# Design review: a minibinder against XerC

The target was the Tyr recombinase domain of tyrosine recombinase XerC from Mycobacterium sp.

Target sequence: TLPAVLRQDQARDALDAANSGAQQGDPLALRDRLIVEMLYATGIRVSELCGLDIDDVDTSRRLLRVLGKGDKQRTVPFGEPAEQALRAWLTSGRPALATAESGPALLLGARGRRLDPRQARTVVHETVGAVAGAPDIGPHGLRHSAATHLLEGGADLRIVQELLGHSTLATTQLYTHVTVARLRAVHD

Starting binder sequence: MSSDEVMRELYKIFDKIEDEEDYEIMEDAVDAAFIIFFLLSLGEVEGLDELLDIAVERLTKIIEKYPQFKDILEKIIRTLREAVANR

A model of the two together, with the target as the first chain:
Amino acid sequence: TLPAVLRQDQARDALDAANSGAQQGDPLALRDRLIVEMLYATGIRVSELCGLDIDDVDTSRRLLRVLGKGDKQRTVPFGEPAEQALRAWLTSGRPALATAESGPALLLGARGRRLDPRQARTVVHETVGAVAGAPDIGPHGLRHSAATHLLEGGADLRIVQELLGHSTLATTQLYTHVTVARLRAVHD
Amino acid sequence: MSSDEVMRELYKIFDKIEDEEDYEIMEDAVDAAFIIFFLLSLGEVEGLDELLDIAVERLTKIIEKYPQFKDILEKIIRTLREAVANR
Repeated sequence: TLPAVLRQDQARDALDAANSGAQQGDPLALRDRLIVEMLYATGIRVSELCGLDIDDVDTSRRLLRVLGKGDKQRTVPFGEPAEQALRAWLTSGRPALATAESGPALLLGARGRRLDPRQARTVVHETVGAVAGAPDIGPHGLRHSAATHLLEGGADLRIVQELLGHSTLATTQLYTHVTVARLRAVHD
Repeated sequence: MSSDEVMRELYKIFDKIEDEEDYEIMEDAVDAAFIIFFLLSLGEVEGLDELLDIAVERLTKIIEKYPQFKDILEKIIRTLREAVANR
């Protein structure tokens, strides 16, 4: 059986809750919405997300430039929900928190410095943990849920490897043969 | 151990690792373990040995630095080895 992940409806519930929390425009709530939306949309690691600079994000093309292990860069697409969260953060959230010490960091802590990965993990844990019935898989499970949901939608396993930053999958030809029908058969 | 039990225990250990370099080592192991179980559920057999090597190497490094996790991580390693061997 597949390892514990969020169902698609549970992931949607977590994202909807973060979006509702940001409706009044509170800068930290806008940041927190972006954290969960971007992690889910891209499957990147929390440390990678916290390391992004403003120039690493192309909002109009919906692309991230991500620096992974061994100084390997990759380009990761994201969809409209993450784009909307990003625009709201850049327009209304980041300017309210930014200080002279923010530098180029995309995501900021409450004092205006680059967001600490530990704080980002807390945000994700709290957001996922609020979803009724969701398995206790914590922040890392959101990332694995994103990868699983992409495969369920027909993505090639090589794409999963690129999202997870795991070079082992990129060297095997086997992953090009996974089909949606096979994924659905195990997802009862 | 079931795949669910393995993953839940690995996630719990994340909550207890504060060093970011060690956290990233653990993250590699957790990713490898997740992908092993995912591929096995699909009936795929290629690439499993390489993923197992990654998971074991990384978990062994964690055991060396965090001996309080030794018993559970060794059980996880045995579970992963058995799952890959019985494919």

All structures and effects on binding described here were computed predictions, not measurements.

## 1. Ala32 to Thr and Leu42 to Met

Binder Ala32 and Leu42, both in helix 2, had no consistent contact with the target. Predicted binding of the mutant was weakened relative to the parent, here the starting design, which was retained.

Thr32 hydrogen-bonded to target His166, while Met42 only grazed target Leu151, Leu157 and Arg182. Binder Glu27 lost target His140 and binder Asp28 lost its salt bridge to target Arg45, which may have outweighed the gains.

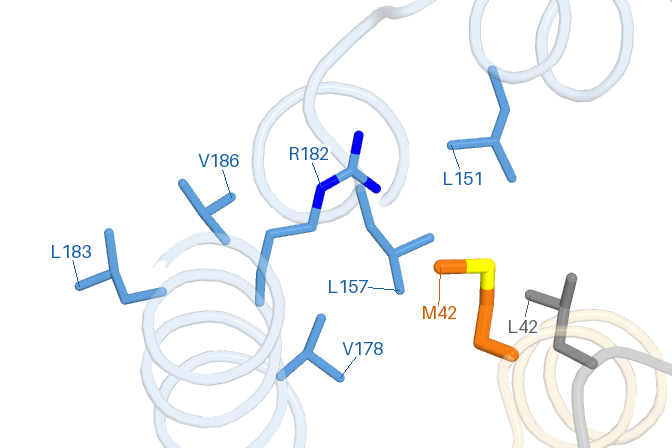
Leu42 to Met, with the old side chain in gray, the new in orange, and target residues including Leu151, Leu157 and Arg182 in blue. Throughout, dashed lines are the polar contacts of just the one model drawn; the text goes by what most predictions agree on, which may be fewer bonds.

## 2. Tyr23 to Arg and Glu27 to Gln

In binder helix 2, Tyr23 lay against target Arg121, and Glu27 formed a salt bridge with target Arg45 and a hydrogen bond with target His140. The edits weakened predicted binding and were dropped.

Gln27 kept the hydrogen bond but not the salt bridge, and Arg23 placed a positive charge beside target Arg121. The shift in charge probably suited this basic patch poorly.

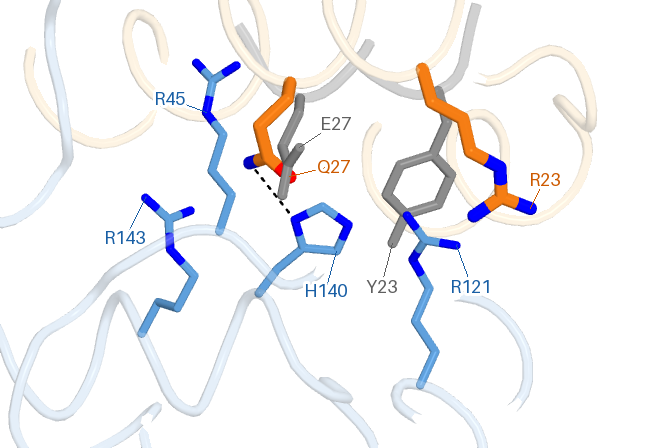
Tyr23 to Arg and Glu27 to Gln, with target Arg45, Arg121 and His140.

## 3. Phe37 to Tyr and Leu39 to Lys

Further along binder helix 2, Phe37 touched target Pro3 and Leu39 touched target Tyr175. With both edits applied, modelled binding was slightly enhanced, and the mutant became the parent.

Tyr37 kept an aromatic ring against the proline, while Lys39 brushed target Gln161. These contacts did not clearly explain the gain.

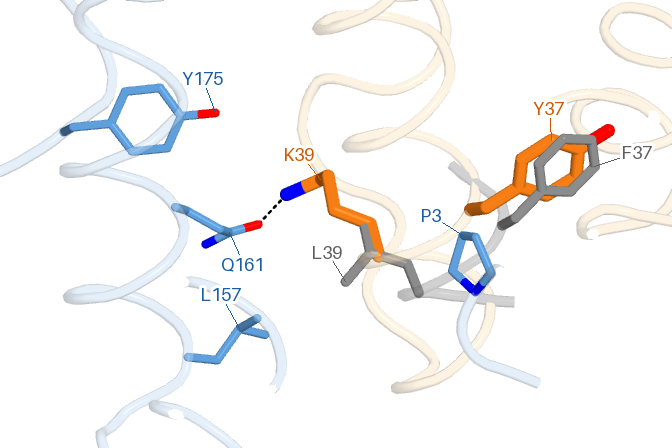
Phe37 to Tyr and Leu39 to Lys, with target Pro3, Gln161 and Tyr175.

## 4. Ser3 to Lys and Phe38 to Val

Binder Ser3, in helix 1, skimmed target Thr1, Leu2 and Pro3. Binder Phe38, in helix 2, sat among target Leu2, Leu151, Leu157 and Val160. Predicted binding went up slightly, and both edits were carried forward.

Lys3 hydrogen-bonded to target Thr1, and both new residues rested against target Leu2 and Pro3. A closer fit to this end of the target chain may have helped, though neither edit was tested alone.

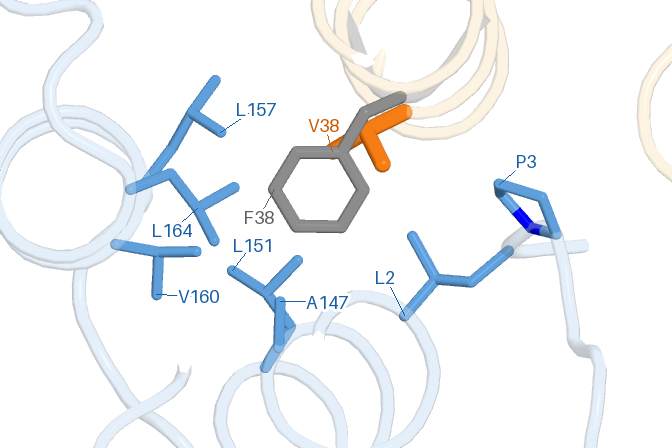
Phe38 to Val, with target Leu2, Pro3, Leu151, Leu157 and Val160.

## 5. Lys3 to Ser and Ser41 to Asn

Binder Lys3 in helix 1 and Ser41 in helix 2 each hydrogen-bonded to target Thr1 and touched target Leu2. The prediction was for binding about unchanged relative to the parent, which stayed.

Ser3 still bonded to the backbone of target Thr1, whereas Asn41 kept only the leucine contact. The long lysine side chain therefore seemed dispensable, at least alongside Asn41.

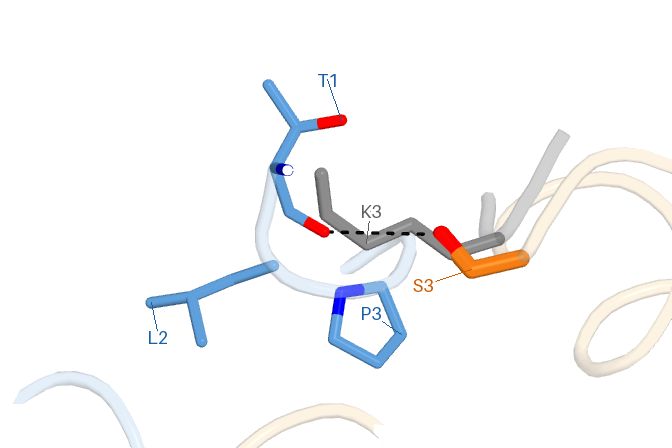
Lys3 to Ser, with target Thr1, Leu2 and Pro3.

## 6. Glu20 to Leu

Binder Glu20, early in helix 2, formed a salt bridge with target Arg121. The edit had essentially no effect on predicted binding and was not kept.

Leu20 made no lasting contact, but binder Glu18 gained a salt bridge to target Arg118 and the backbone of binder Ile17 bonded to target Arg121. These neighbours may have compensated.

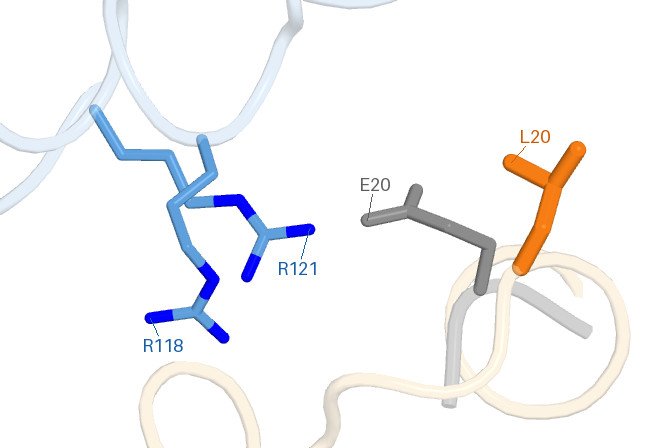
Glu20 to Leu, with target Arg118 and Arg121.

## 7. Val30 to Ser and Ile35 to Leu

Midway along binder helix 2, Val30 lightly touched target His140 and His144, and Ile35 met target Gln161 and His166. With these edits, expected binding was enhanced, and the mutant became the parent.

Ser30 only grazed target His144, while Leu35 kept the isoleucine's partners and added target Leu164. Leucine branches farther from the backbone and may have fitted this surface better, although the serine could also have contributed.

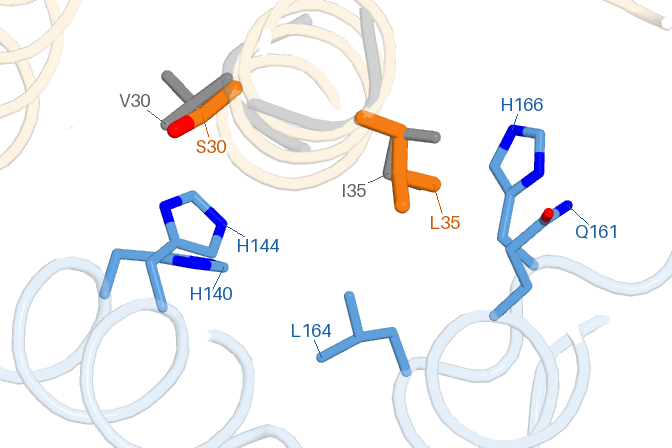
Val30 to Ser and Ile35 to Leu, with target His144, Gln161, Leu164 and His166.

## 8. Tyr11 to Ser

Binder Tyr11, in helix 1, lay across target Ile137, His140, Gly141 and His144, hydrogen-bonding to the last. Computed binding went down, so the tyrosine stayed.

Ser11 touched and hydrogen-bonded to target His140 alone. A hydroxyl on a short side chain apparently could not replace the ring's reach and broad packing surface.

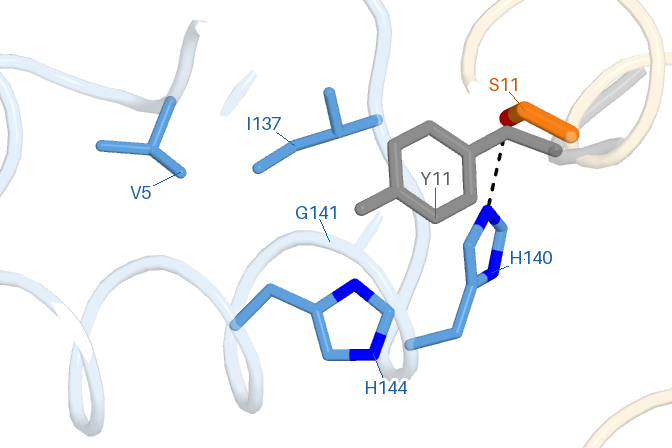
Tyr11 to Ser, with target Ile137, His140, Gly141 and His144.

## 9. Val38 to Ile

Binder Val38, in helix 2, contacted target Leu2, Pro3 and Leu151. Modelled binding was about unchanged relative to the parent, and valine was retained.

Ile38 kept target Pro3 and Leu151 but lost Leu2. This nonpolar patch seemed to accept either branched side chain, with no reward for the extra carbon.

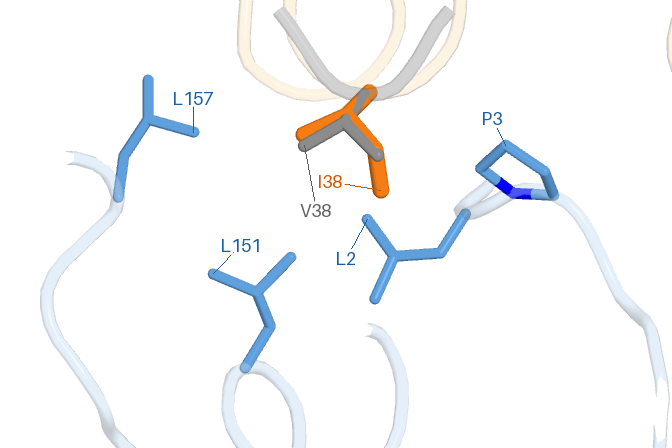
Val38 to Ile, with target Leu2, Pro3 and Leu151.

## 10. Glu20 to Tyr and Phe34 to Leu

In binder helix 2, Glu20 now paired with target Arg118 and Arg121, while Phe34 nestled among target Pro3, His144, Ala147 and Leu164. The edits made no appreciable difference to predicted binding and were set aside.

Tyr20 hydrogen-bonded to target Asp116 and Arg118, and Leu34 reached only target Pro3 and His144. Either both edits were tolerated or their effects cancelled.

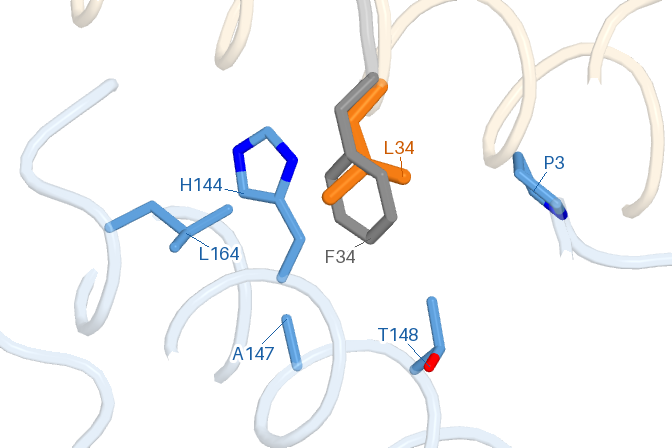
Phe34 to Leu, with target Pro3, His144, Ala147 and Leu164.

## 11. Lys16 to Ala and Tyr23 to Phe

Binder Lys16, in helix 1, had no regular target partner. Binder Tyr23, in helix 2, leaned on target Arg121 and hydrogen-bonded to it. With both edits applied, binding was predicted to be roughly maintained, and the parent stood.

Ala16 likewise found no partner, and Phe23 stayed against the arginine without the hydrogen bond, suggesting that the hydroxyl added little.

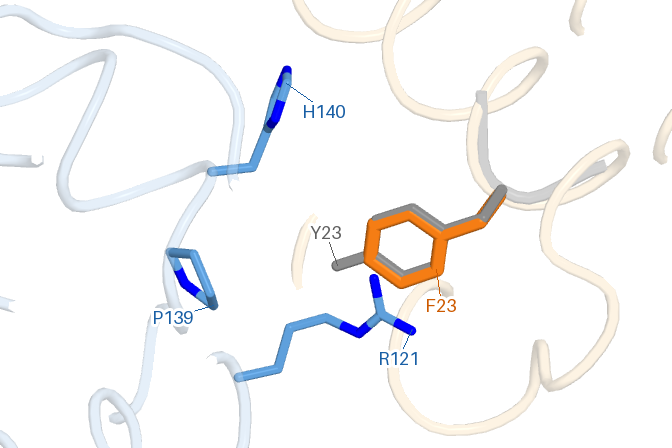
Tyr23 to Phe, with target Arg121, Pro139 and His140.

## 12. Gly47 to Asp

Binder Gly47 sat in a loop after helix 2, without persistent target contact. Computed binding more or less stayed put, and the edit was not adopted.

Asp47 just reached target Thr168, probably too marginal a contact to matter.

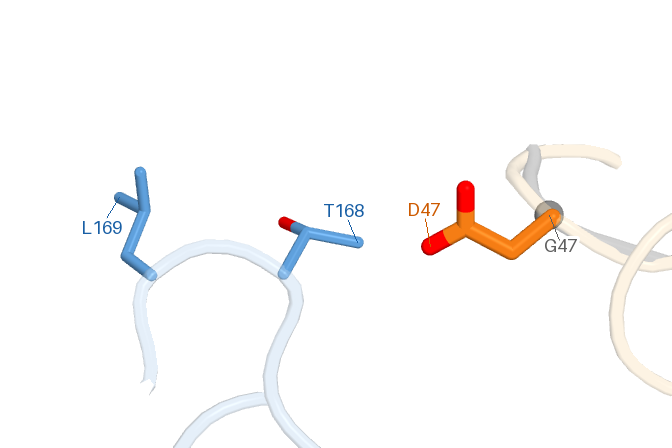
Gly47 to Asp, with target Thr168 and Leu169.

## 13. Phe14 to Ala

Binder Phe14, in helix 1, rested on target His140. Predicted binding was slightly improved relative to the parent, and the edit was carried forward.

Ala14 scarcely reached the histidine, but binder Asp15, Ile17 and Glu20 gained contacts with target His125, Arg121 and Pro117, respectively. Removing the ring may have let this stretch settle against the target.

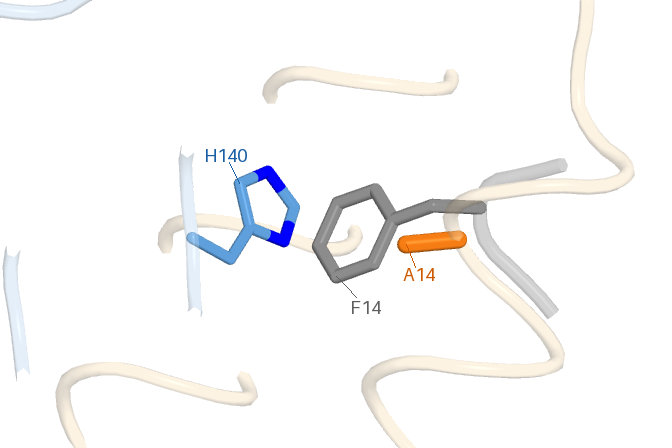
Phe14 to Ala, with target His140.

## 14. Tyr23 to Pro and Glu27 to Gly

In binder helix 2, Tyr23 touched target Arg121 and His140, and Glu27 formed salt bridges with target Arg45 and Arg143. The edits left modelled binding about the same and were not kept.

Pro23 met target Ser47, and Gly27 lost the salt bridges. Both residues usually destabilize helices, so the result was hard to explain, though a new salt bridge from binder Glu18 to target Arg121 may have offset some loss.

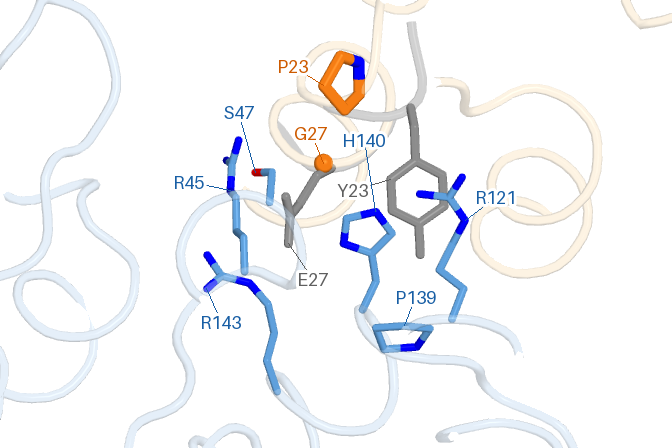
Tyr23 to Pro and Glu27 to Gly, with target Arg45, Ser47, Arg121 and Arg143.

## 15. Ser41 to His

Binder Ser41, late in helix 2, hydrogen-bonded to the backbone of target Thr1. With histidine in its place, expected binding was roughly maintained, and the parent was retained.

His41 preserved that bond and added packing against target Thr1 and Leu2. Extra bulk at this edge apparently offered little.

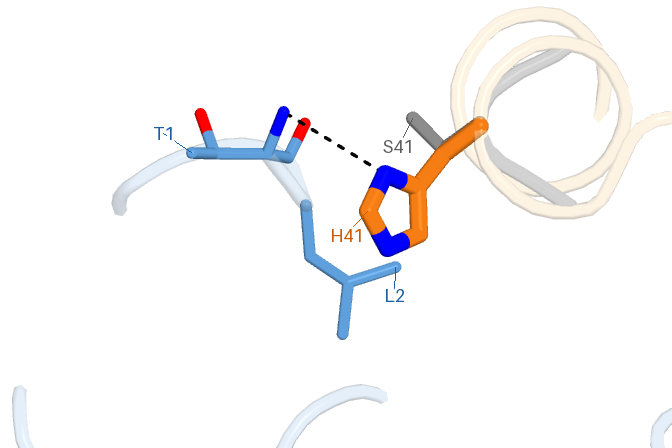
Ser41 to His, with target Thr1 and Leu2.

## 16. Glu24 to Leu and Glu27 to Thr

In binder helix 2, Glu24 hydrogen-bonded to target Ser47, and Glu27 paired with target Arg45 and Arg143. Predicted binding went down, and the edits were discarded.

Leu24 lay against target Arg45, and Thr27 hydrogen-bonded to target Arg45 and, through its backbone, His140. Removing both acids from this basic region plausibly cost more than the neutral contacts returned.

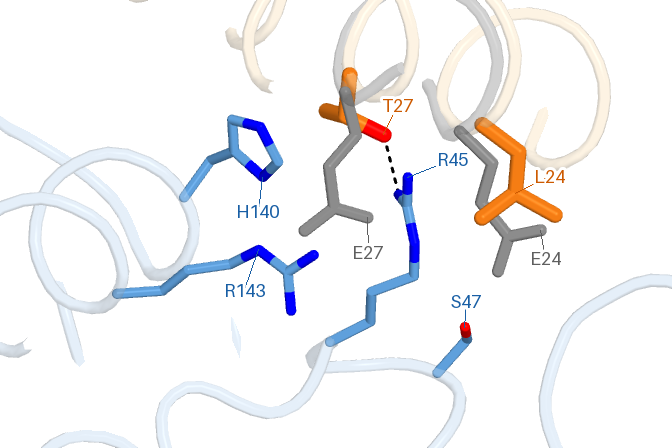
Glu24 to Leu and Glu27 to Thr, with target Arg45, Ser47, His140 and Arg143.

## The best design and what the predictions favored

Mutant 13 ranked best, with predicted binding far better than the start and a confidently modelled interface. It carried Ser3 to Lys, Phe14 to Ala, Val30 to Ser, Ile35 to Leu, Phe37 to Tyr, Phe38 to Val and Leu39 to Lys.

Final binder sequence: MSKDEVMRELYKIADKIEDEEDYEIMEDASDAAFLIYVKLSLGEVEGLDELLDIAVERLTKIIEKYPQFKDILEKIIRTLREAVANR

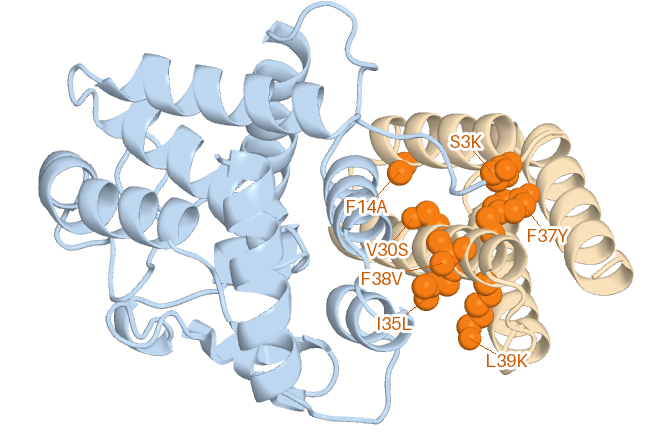
The final complex, with the target in pale blue, the binder in pale orange and side chains that differ from the start as orange spheres.

On binder helix 1, single edits gave the clearest evidence: the predictions favored a large tyrosine at position 11, spanning target His140 to His144, and slightly preferred a small alanine at 14.

On binder helix 2, they favored an acidic face, with Glu27, Asp28 and Asp31 opposite target Arg45 and Arg143, and Glu24 beside target Ser47. Beyond it, binder positions 34, 35, 37 and 38 supplied aliphatic or aromatic side chains to target Leu2, Pro3, Leu151 and Leu164. Binder Leu35 together with Ser30 gave the clearest gain, and valine or isoleucine served about equally at 38. Binder positions 20, 41 and 47 tolerated edits without benefit.

The predictions argued against shrinking binder Tyr11 to serine, combining Thr32 with Met42, or neutralizing Glu27 while also adding a positive charge at 23 or removing the acid at 24. Because Gly27 was tolerated alongside Pro23, the overall charge of that face may have mattered more than any single salt bridge.